User: What surface does this minibinder cover on its target, a DUF6378 domain-containing protein from Pseudomonadota?

Target: MKAHEFLGKAQALMEERGKQYDAQDGERSMWRTVEAFNAITGRNLTEAEGWLLLQVLKDVRQWQNPTYHADSAEDCVAYAALKAEALSGLASA

Starting binder: SEERLERAYELAKIFLRILSRYDPSFFGADAEDADEEEEERVEAAIEDHAEILAPILLVILEKNDQ

Co-folded model of the target and the binder:
Amino acid sequence: MKAHEFLGKAQALMEERGKQYDAQDGERSMWRTVEAFNAITGRNLTEAEGWLLLQVLKDVRQWQNPTYHADSAEDCVAYAALKAEALSGLASA
Amino acid sequence: SEERLERAYELAKIFLRILSRYDPSFFGADAEDADEEEEERVEAAIEDHAEILAPILLVILEKNDQ
């Protein structure tokens, strides 16, 4: 798979999860997770930081796997896009 | 310090438990039909992943407090 094809795959994954299951439940569940985490722990984790944590997890799972794990690689691309959106600040308006 | 890292580890477990509730497929669990063996497997996975996240989460939370 070429690099730009990973971008197309990430778009398809985000569309499938967000459109089909409401933005609150699928790919957009990070804001719910972070909100609950902060409420329980008294912290102020951001949505972008939540996506960063997931990128780290996917990268580590890939490096621990002796073979290529396509789902981890494809998810990591989608997480980076979601992180960038959260960092831009326009999505929170 | 070691105390801060242990706290970050516990916080990382909380984050992962909440995440797995909103996205059960992340760890491959089906909470509706989970038996004791599956629940133990998911908890072990949460602990393993929390060890990875703890030092990173510690850095993030300390910077956010400054």
């Amino acid at each position: 798979m070429k690099a730009h094809e990973f971008l197309g795959k990430a778009q398809a994954l985000m569309e499938e999860r967000g459109k089909q299951y409401d933005a609150q439940d699928g790919e957009r569940s990070m804001w719910r997770t972070v909100e609950a985490f902060n409420a329980i722990t008294g912290r102020n984790l951001t949505e972008a930081e939540g996506w960063l944590l997931l990128q780290v997890l996917k990268d580590v799972r890939q490096w621990q796997n002796p073979t290529y794990h396509a789902d981890s690689a494809e998810d990591c691309v989608a997480y980076a896009a979601l992180k960038a959106e959260a960092l831009s600040g326009l999505a929170s308006a | 310090s070691e105390e801060r890292l242990e706290r970050a580890y516990e916080l990382a477990k909380i984050f992962l438990r909440i995440l797995s509730r909103y996205d059960p497929s992340f760890f491959g669990a089906d909470a509706e039909d989970a038996d004791e063996e599956e629940e133990e497997r998911v908890e072990a996975a949460i602990e393993d992943h929390a060890e990875i996240l703890a030092p990173i989460l510690l850095v993030i939370l300390e910077k956010n407090d400054q």

Model: It covers a largely hydrophobic, helical surface. The binder's first helix lies over target Thr33, Phe37 and Thr41, while its second runs along target Leu53, Val56 and Leu57 toward the charged Arg43 and Glu49. All structures and outcomes here are computed, with no affinity measurements behind them.

User: The first round changes binder Ile56 to Thr and Asn64 to Lys. What happens?

Model: The pair is predicted to be helpful and becomes the reference, the best design so far and the base for further changes. Asn64 hydrogen-bonds to target Glu49, whereas Lys64 forms a salt bridge with it and hydrogen-bonds to the target's Asn44 backbone. Thr56 keeps target Val56 and adds target Leu53. Charge pairing plausibly helps, but either change could be responsible.

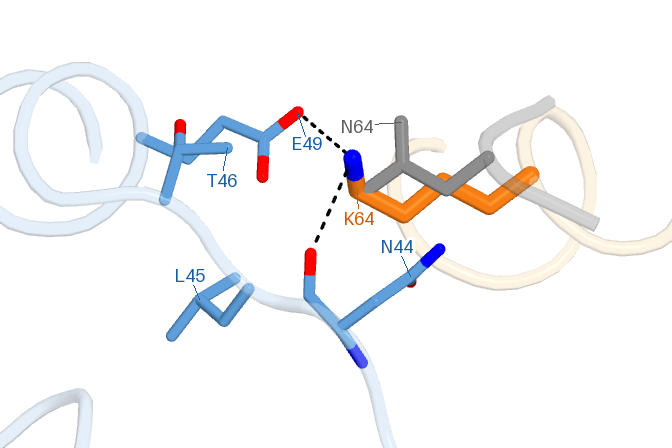
Binder Asn64 to Lys beside target Asn44 and Glu49, with the old side chain gray, the new one orange and target residues blue. Throughout, dashed lines are the polar contacts of just the one model drawn; a bond that most other predictions lack is treated as absent in the text.

User: What about binder Leu53 to Tyr and Leu57 to Tyr?

Model: They bring a large predicted loss. Both tyrosines still meet target Leu53, but binder position 53 loses target Leu57. The space between the helices may suit leucine better than bulky rings with polar tips.

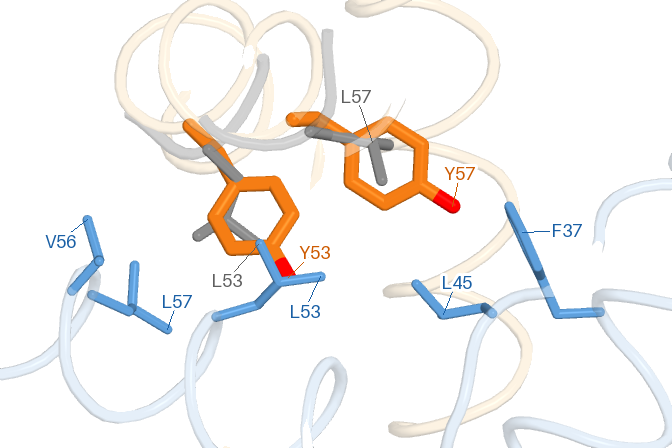
Binder Leu53 to Tyr and Leu57 to Tyr, with target Phe37, Leu53, Val56 and Leu57.

User: And binder Leu11 to Tyr with Leu19 to Lys?

Model: These are predicted to be harmless, but are not carried forward. Tyr11 retains target Phe37 and Thr41 and adds Arg43, while Lys19 only grazes target Thr33 and Leu54, where leucine sits firmly. The two effects might cancel.

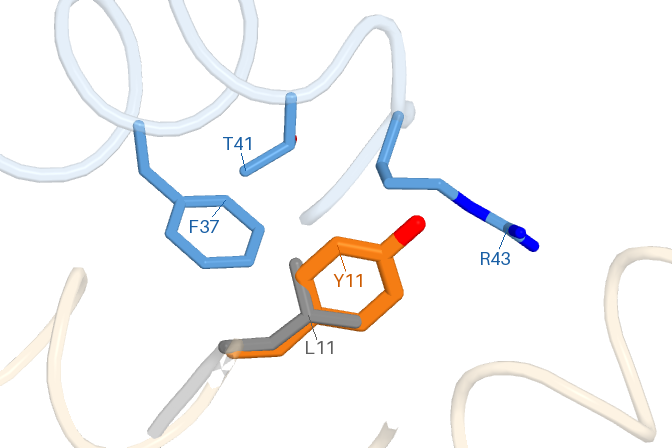
Binder Leu11 to Tyr near target Phe37, Thr41 and Arg43.

User: How do binder Phe15 to Val and Leu16 to Glu fare?

Model: The variant scores far below the reference. Phe15 nestles among target Met30, Thr33, Phe37, Leu45, Gly50 and Leu53, of which valine reaches only Phe37. Binder position 16 has no lasting contact either way, so the emptied pocket is the likelier cause.

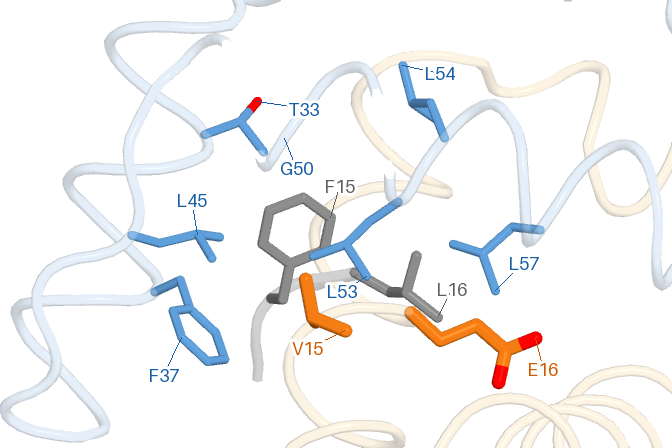
Binder Phe15 to Val and Leu16 to Glu, with target Thr33, Phe37, Leu45 and Leu53.

User: Suppose binder Arg7 goes to His, Phe15 to Ile and Lys64 to Tyr?

Model: The predicted effect is strongly negative. The binder cannot be placed reliably, so its new contacts are unknown. Giving up the Phe15 ring and Lys64's salt bridge could both matter, whereas Arg7 only brushes target Arg43 in the reference.

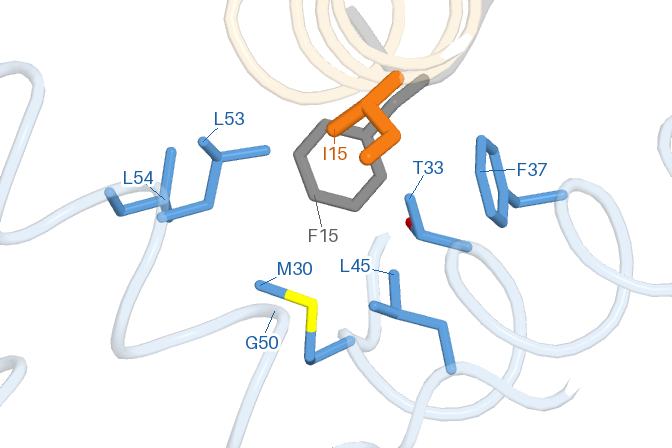
Binder Phe15 to Ile among target Met30, Phe37, Leu45 and Leu53.

User: What comes of binder Phe15 to Met, Phe26 to Ile and Asp65 to Phe?

Model: Together they are predicted to weaken binding. Met15 holds target Phe37, Leu45 and Leu53 but misses the rest of the pocket. Ile26 loses the ring's contacts with target Leu54 and Leu57, and binder position 65 still just skims target Arg43. Both original phenylalanines probably cover surface that their replacements cannot.

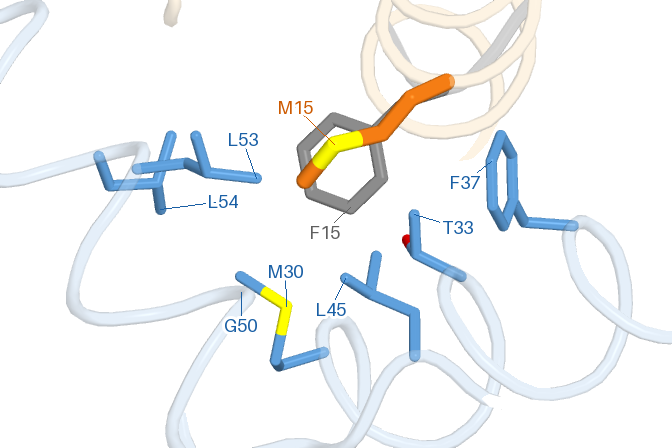
Binder Phe15 to Met, with target Met30, Thr33, Phe37 and Leu45.

User: The next round changes binder Ile18 to Ala, Asp23 to Met and Asp35 to Thr. How does it compare?

Model: It is a predicted gain, and all three enter the reference. Binder position 23 trades a hydrogen bond to target Tyr21 for packing against target Ser29 and Trp51. Ala18 keeps target Thr33 but gives up Ala36, Phe37 and Ile40, the last now met by binder Ile14. Position 35 stays off the interface. Flexible, nonpolar methionine against tryptophan is a plausible source of the gain, though it is not tested alone.

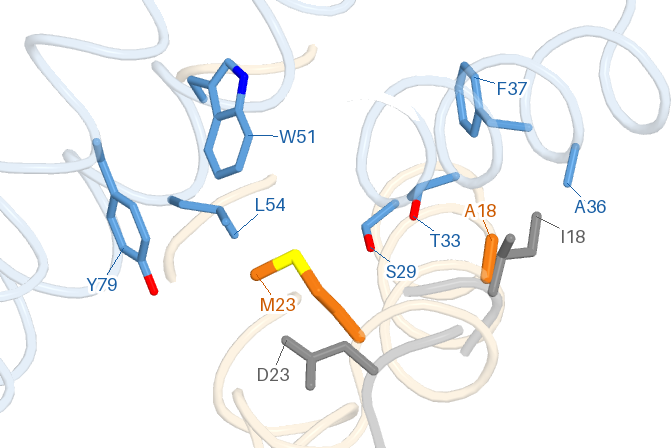
Binder Asp23 to Met and Ile18 to Ala, with target Ser29, Thr33, Phe37 and Trp51.

User: What about binder Leu11 to Lys and His49 to Glu?

Model: This pair scores above the reference and is kept. Lys11 retains target Phe37 but loses Thr41, and binder Glu49 retains target Leu57 but loses Arg61. Elsewhere, target Arg43 gains a salt bridge to binder Asp65 and a hydrogen bond to the binder's Leu61 backbone. Those bonds may contribute, since contacts at the changed positions do not explain the result.

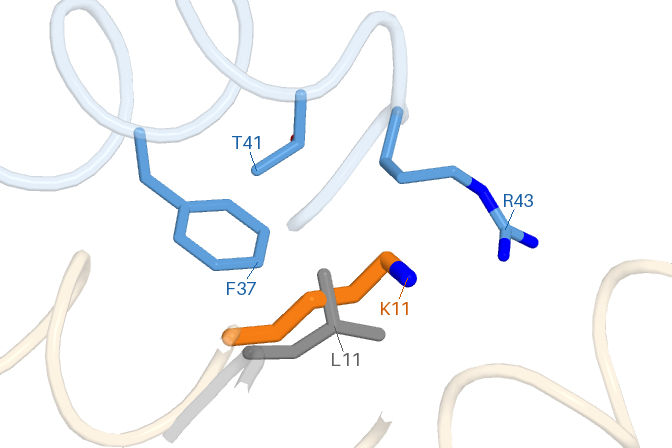
Binder Leu11 to Lys beside target Phe37, Thr41 and Arg43.

User: And binder Ser25 to Gly with Glu49 to Lys?

Model: They are predicted to be very harmful, and no dependable bound arrangement emerges. In the reference, Ser25 hydrogen-bonds to target Asp25 through both backbone and side chain. Glycine may loosen that loop, and lysine may be repelled by nearby target Arg61.

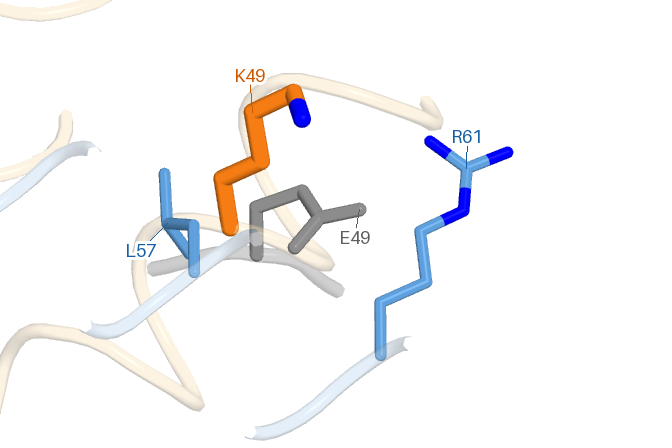
Binder Glu49 to Lys, laid onto the reference's pose, with target Leu57 and Arg61.

User: How about binder Glu6 to Gln, Glu32 to Asp and Asp48 to Glu?

Model: The predicted effect is neutral, so the reference stands. These are conservative changes at positions that make no steady contact with the target before or after.

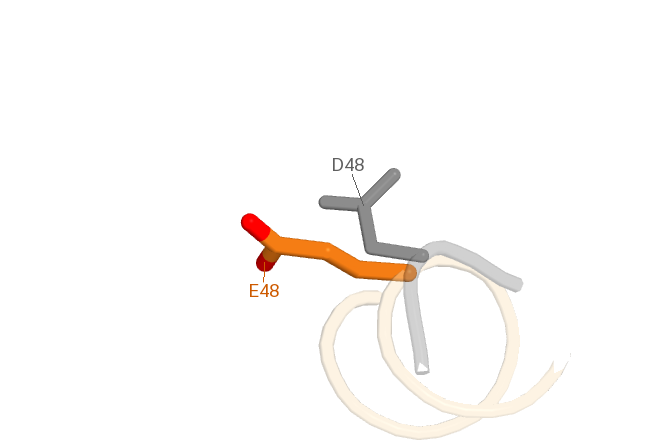
Binder Asp48 to Glu, with no target residue near enough to draw.

User: What follows from binder Tyr22 to His and Pro24 to Tyr?

Model: Binding is predicted to weaken sharply. Tyr22 rests against target Ser29 and Arg32 and shares a backbone hydrogen bond with target Asp25, while His22 merely brushes target Glu27, Arg28 and Ser29. Tyr24 loses proline's contact with target Gln24. The original pair may shape the turn out of the first helix.

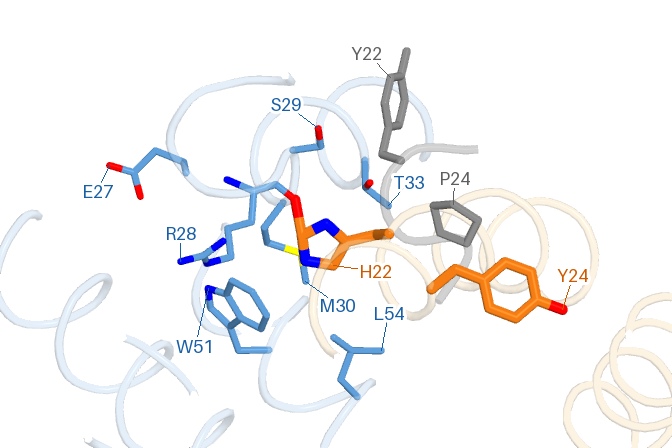
Binder Tyr22 to His and Pro24 to Tyr near target Glu27, Arg28 and Ser29.

User: And a round with binder Lys11 to Glu and Leu19 to Tyr?

Model: That gives a predicted loss. Glu11 adds target Thr41 and a salt bridge to Arg43, and Tyr19 adds target Met30 and Trp51. However, binder Met23 loses target Trp51, binder Phe26 loses target Tyr79, and binder Arg7 sits near the like-charged target Arg43. The tyrosine may gain its contacts by displacing the binder's loop.

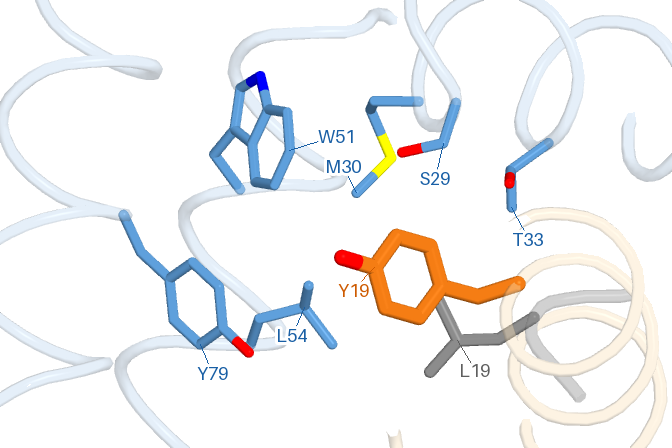
Binder Leu19 to Tyr among target Met30, Thr33, Trp51 and Leu54.

User: What do binder Ala18 to His and Leu61 to Trp do?

Model: They score below the reference. His18 reaches beyond target Thr33 to Ala36 and Ile40, while binder Ile14 loses Ile40. Trp61 adds target Phe37, but the backbone hydrogen bond to target Arg43 disappears. Extra bulk seems to disturb existing contacts.

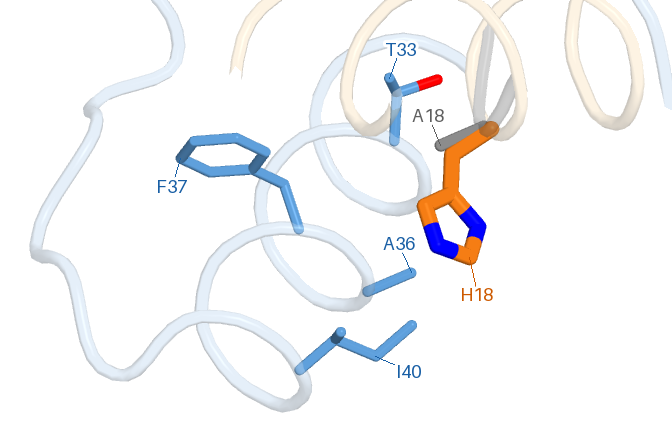
Binder Ala18 to His, with target Thr33, Ala36, Phe37 and Ile40.

User: What about binder Ala29 to Val, Asp33 to Asn and Ala34 to Ile?

Model: This variant scores about level with the reference and is not kept. All three are loop positions where neither the old nor the new side chains settle on the target.

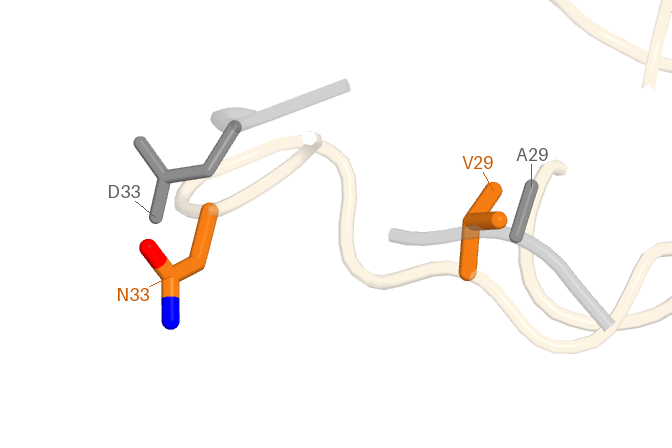
Binder Ala29 to Val and Asp33 to Asn, with no target residue within drawing range.

User: How do binder Ser25 to Pro, Leu53 to Phe and Leu61 to Val turn out?

Model: The predicted loss is large. Pro25 touches target Tyr21 but lacks serine's hydrogen bonds to target Asp25, as proline has neither a hydroxyl nor a backbone NH. Phe53 keeps target Leu53 but loses target Val56 and Leu57. Val61 still meets target Arg43, without the backbone hydrogen bond. Any of these could contribute.

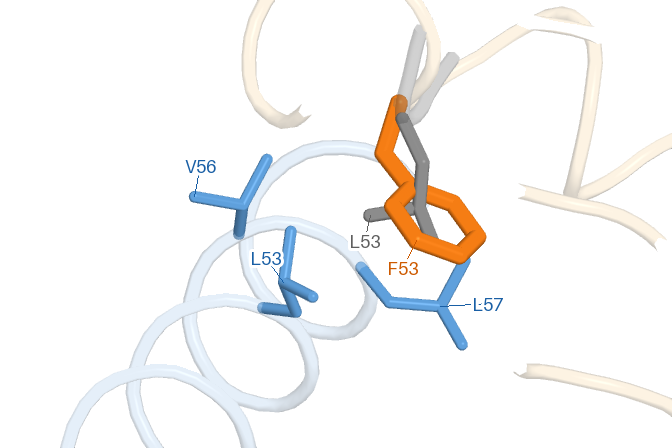
Binder Leu53 to Phe beside target Leu53, Val56 and Leu57.

User: And binder Leu19 to Phe with Ser25 to Thr?

Model: The pair is predicted to be harmful. Phe19 adds target Met30, but binder Met23 again loses target Trp51, suggesting that a ring here crowds the loop. Thr25, despite its hydroxyl, does not keep the bonds to target Asp25.

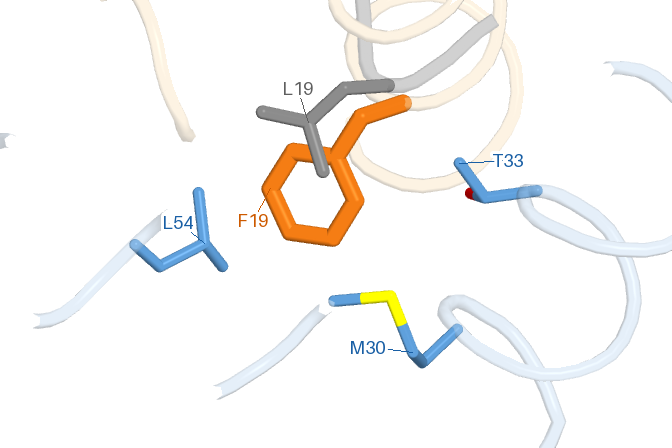
Binder Leu19 to Phe near target Met30, Thr33 and Leu54.

User: What happens with binder Leu19 to His and Leu53 to Gln?

Model: The design scores far below the reference, and its placement is too uncertain to assign contacts. Binder Leu19 normally lies against target Thr33 and Leu54, and binder Leu53 against target Leu53, Val56 and Leu57. Polar replacements probably suit these mostly greasy patches poorly.

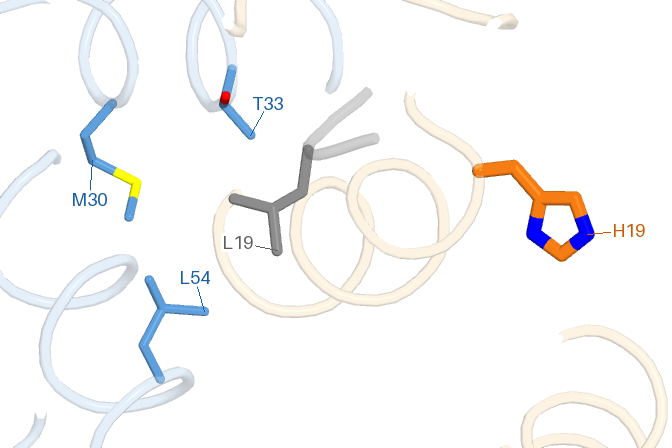
Binder Leu19 to His, overlaid on the reference's pose, with target Met30, Thr33 and Leu54.

User: Which design is best overall?

Model: It is the reference from round eight, carrying binder Leu11 to Lys, Ile18 to Ala, Asp23 to Met, Asp35 to Thr, His49 to Glu, Ile56 to Thr and Asn64 to Lys. It scores far above the start, with a confidently predicted interface.

Final binder: SEERLERAYEKAKIFLRALSRYMPSFFGADAEDATEEEEERVEAAIEDEAEILAPTLLVILEKKDQ

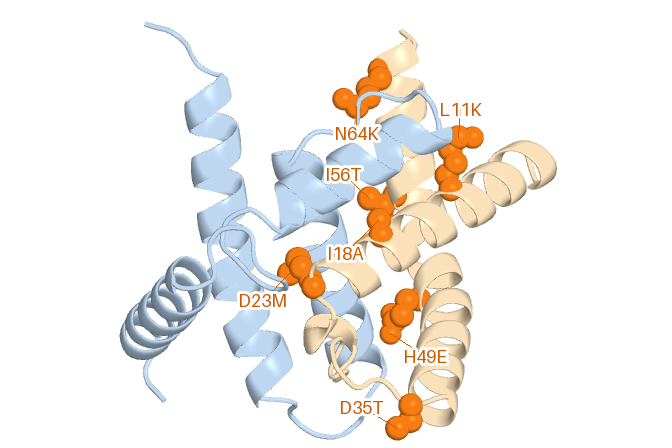
The whole final complex, with the target pale blue, the binder pale orange and side chains that differ from the start as orange spheres.

User: So what does this target want from a binder?

Model: Since the changes come in groups, preferences at single positions are inferred. The predictions favor a hydrophobic center: binder Phe15 in the pocket beside target Phe37, binder Leu53 against target Val56 and Leu57, and binder Met23 and Phe26 around target Trp51 and Leu54.

At the edges, they favor matched polar partners, with binder Tyr22 and Ser25 bonded to target Asp25, binder Lys64 paired with target Glu49, and binder Asp65 and the Leu61 backbone engaging target Arg43. The favored binder also has Lys at 11, a small side chain at 18 and Glu at 49.

Changes away from the interface make little predicted difference. The predictions argue against smaller side chains at binder position 15, rings at 19 or 53, a polar residue at 53, and replacing Ser25. They also discourage added bulk that gains new contacts at the expense of those already in place.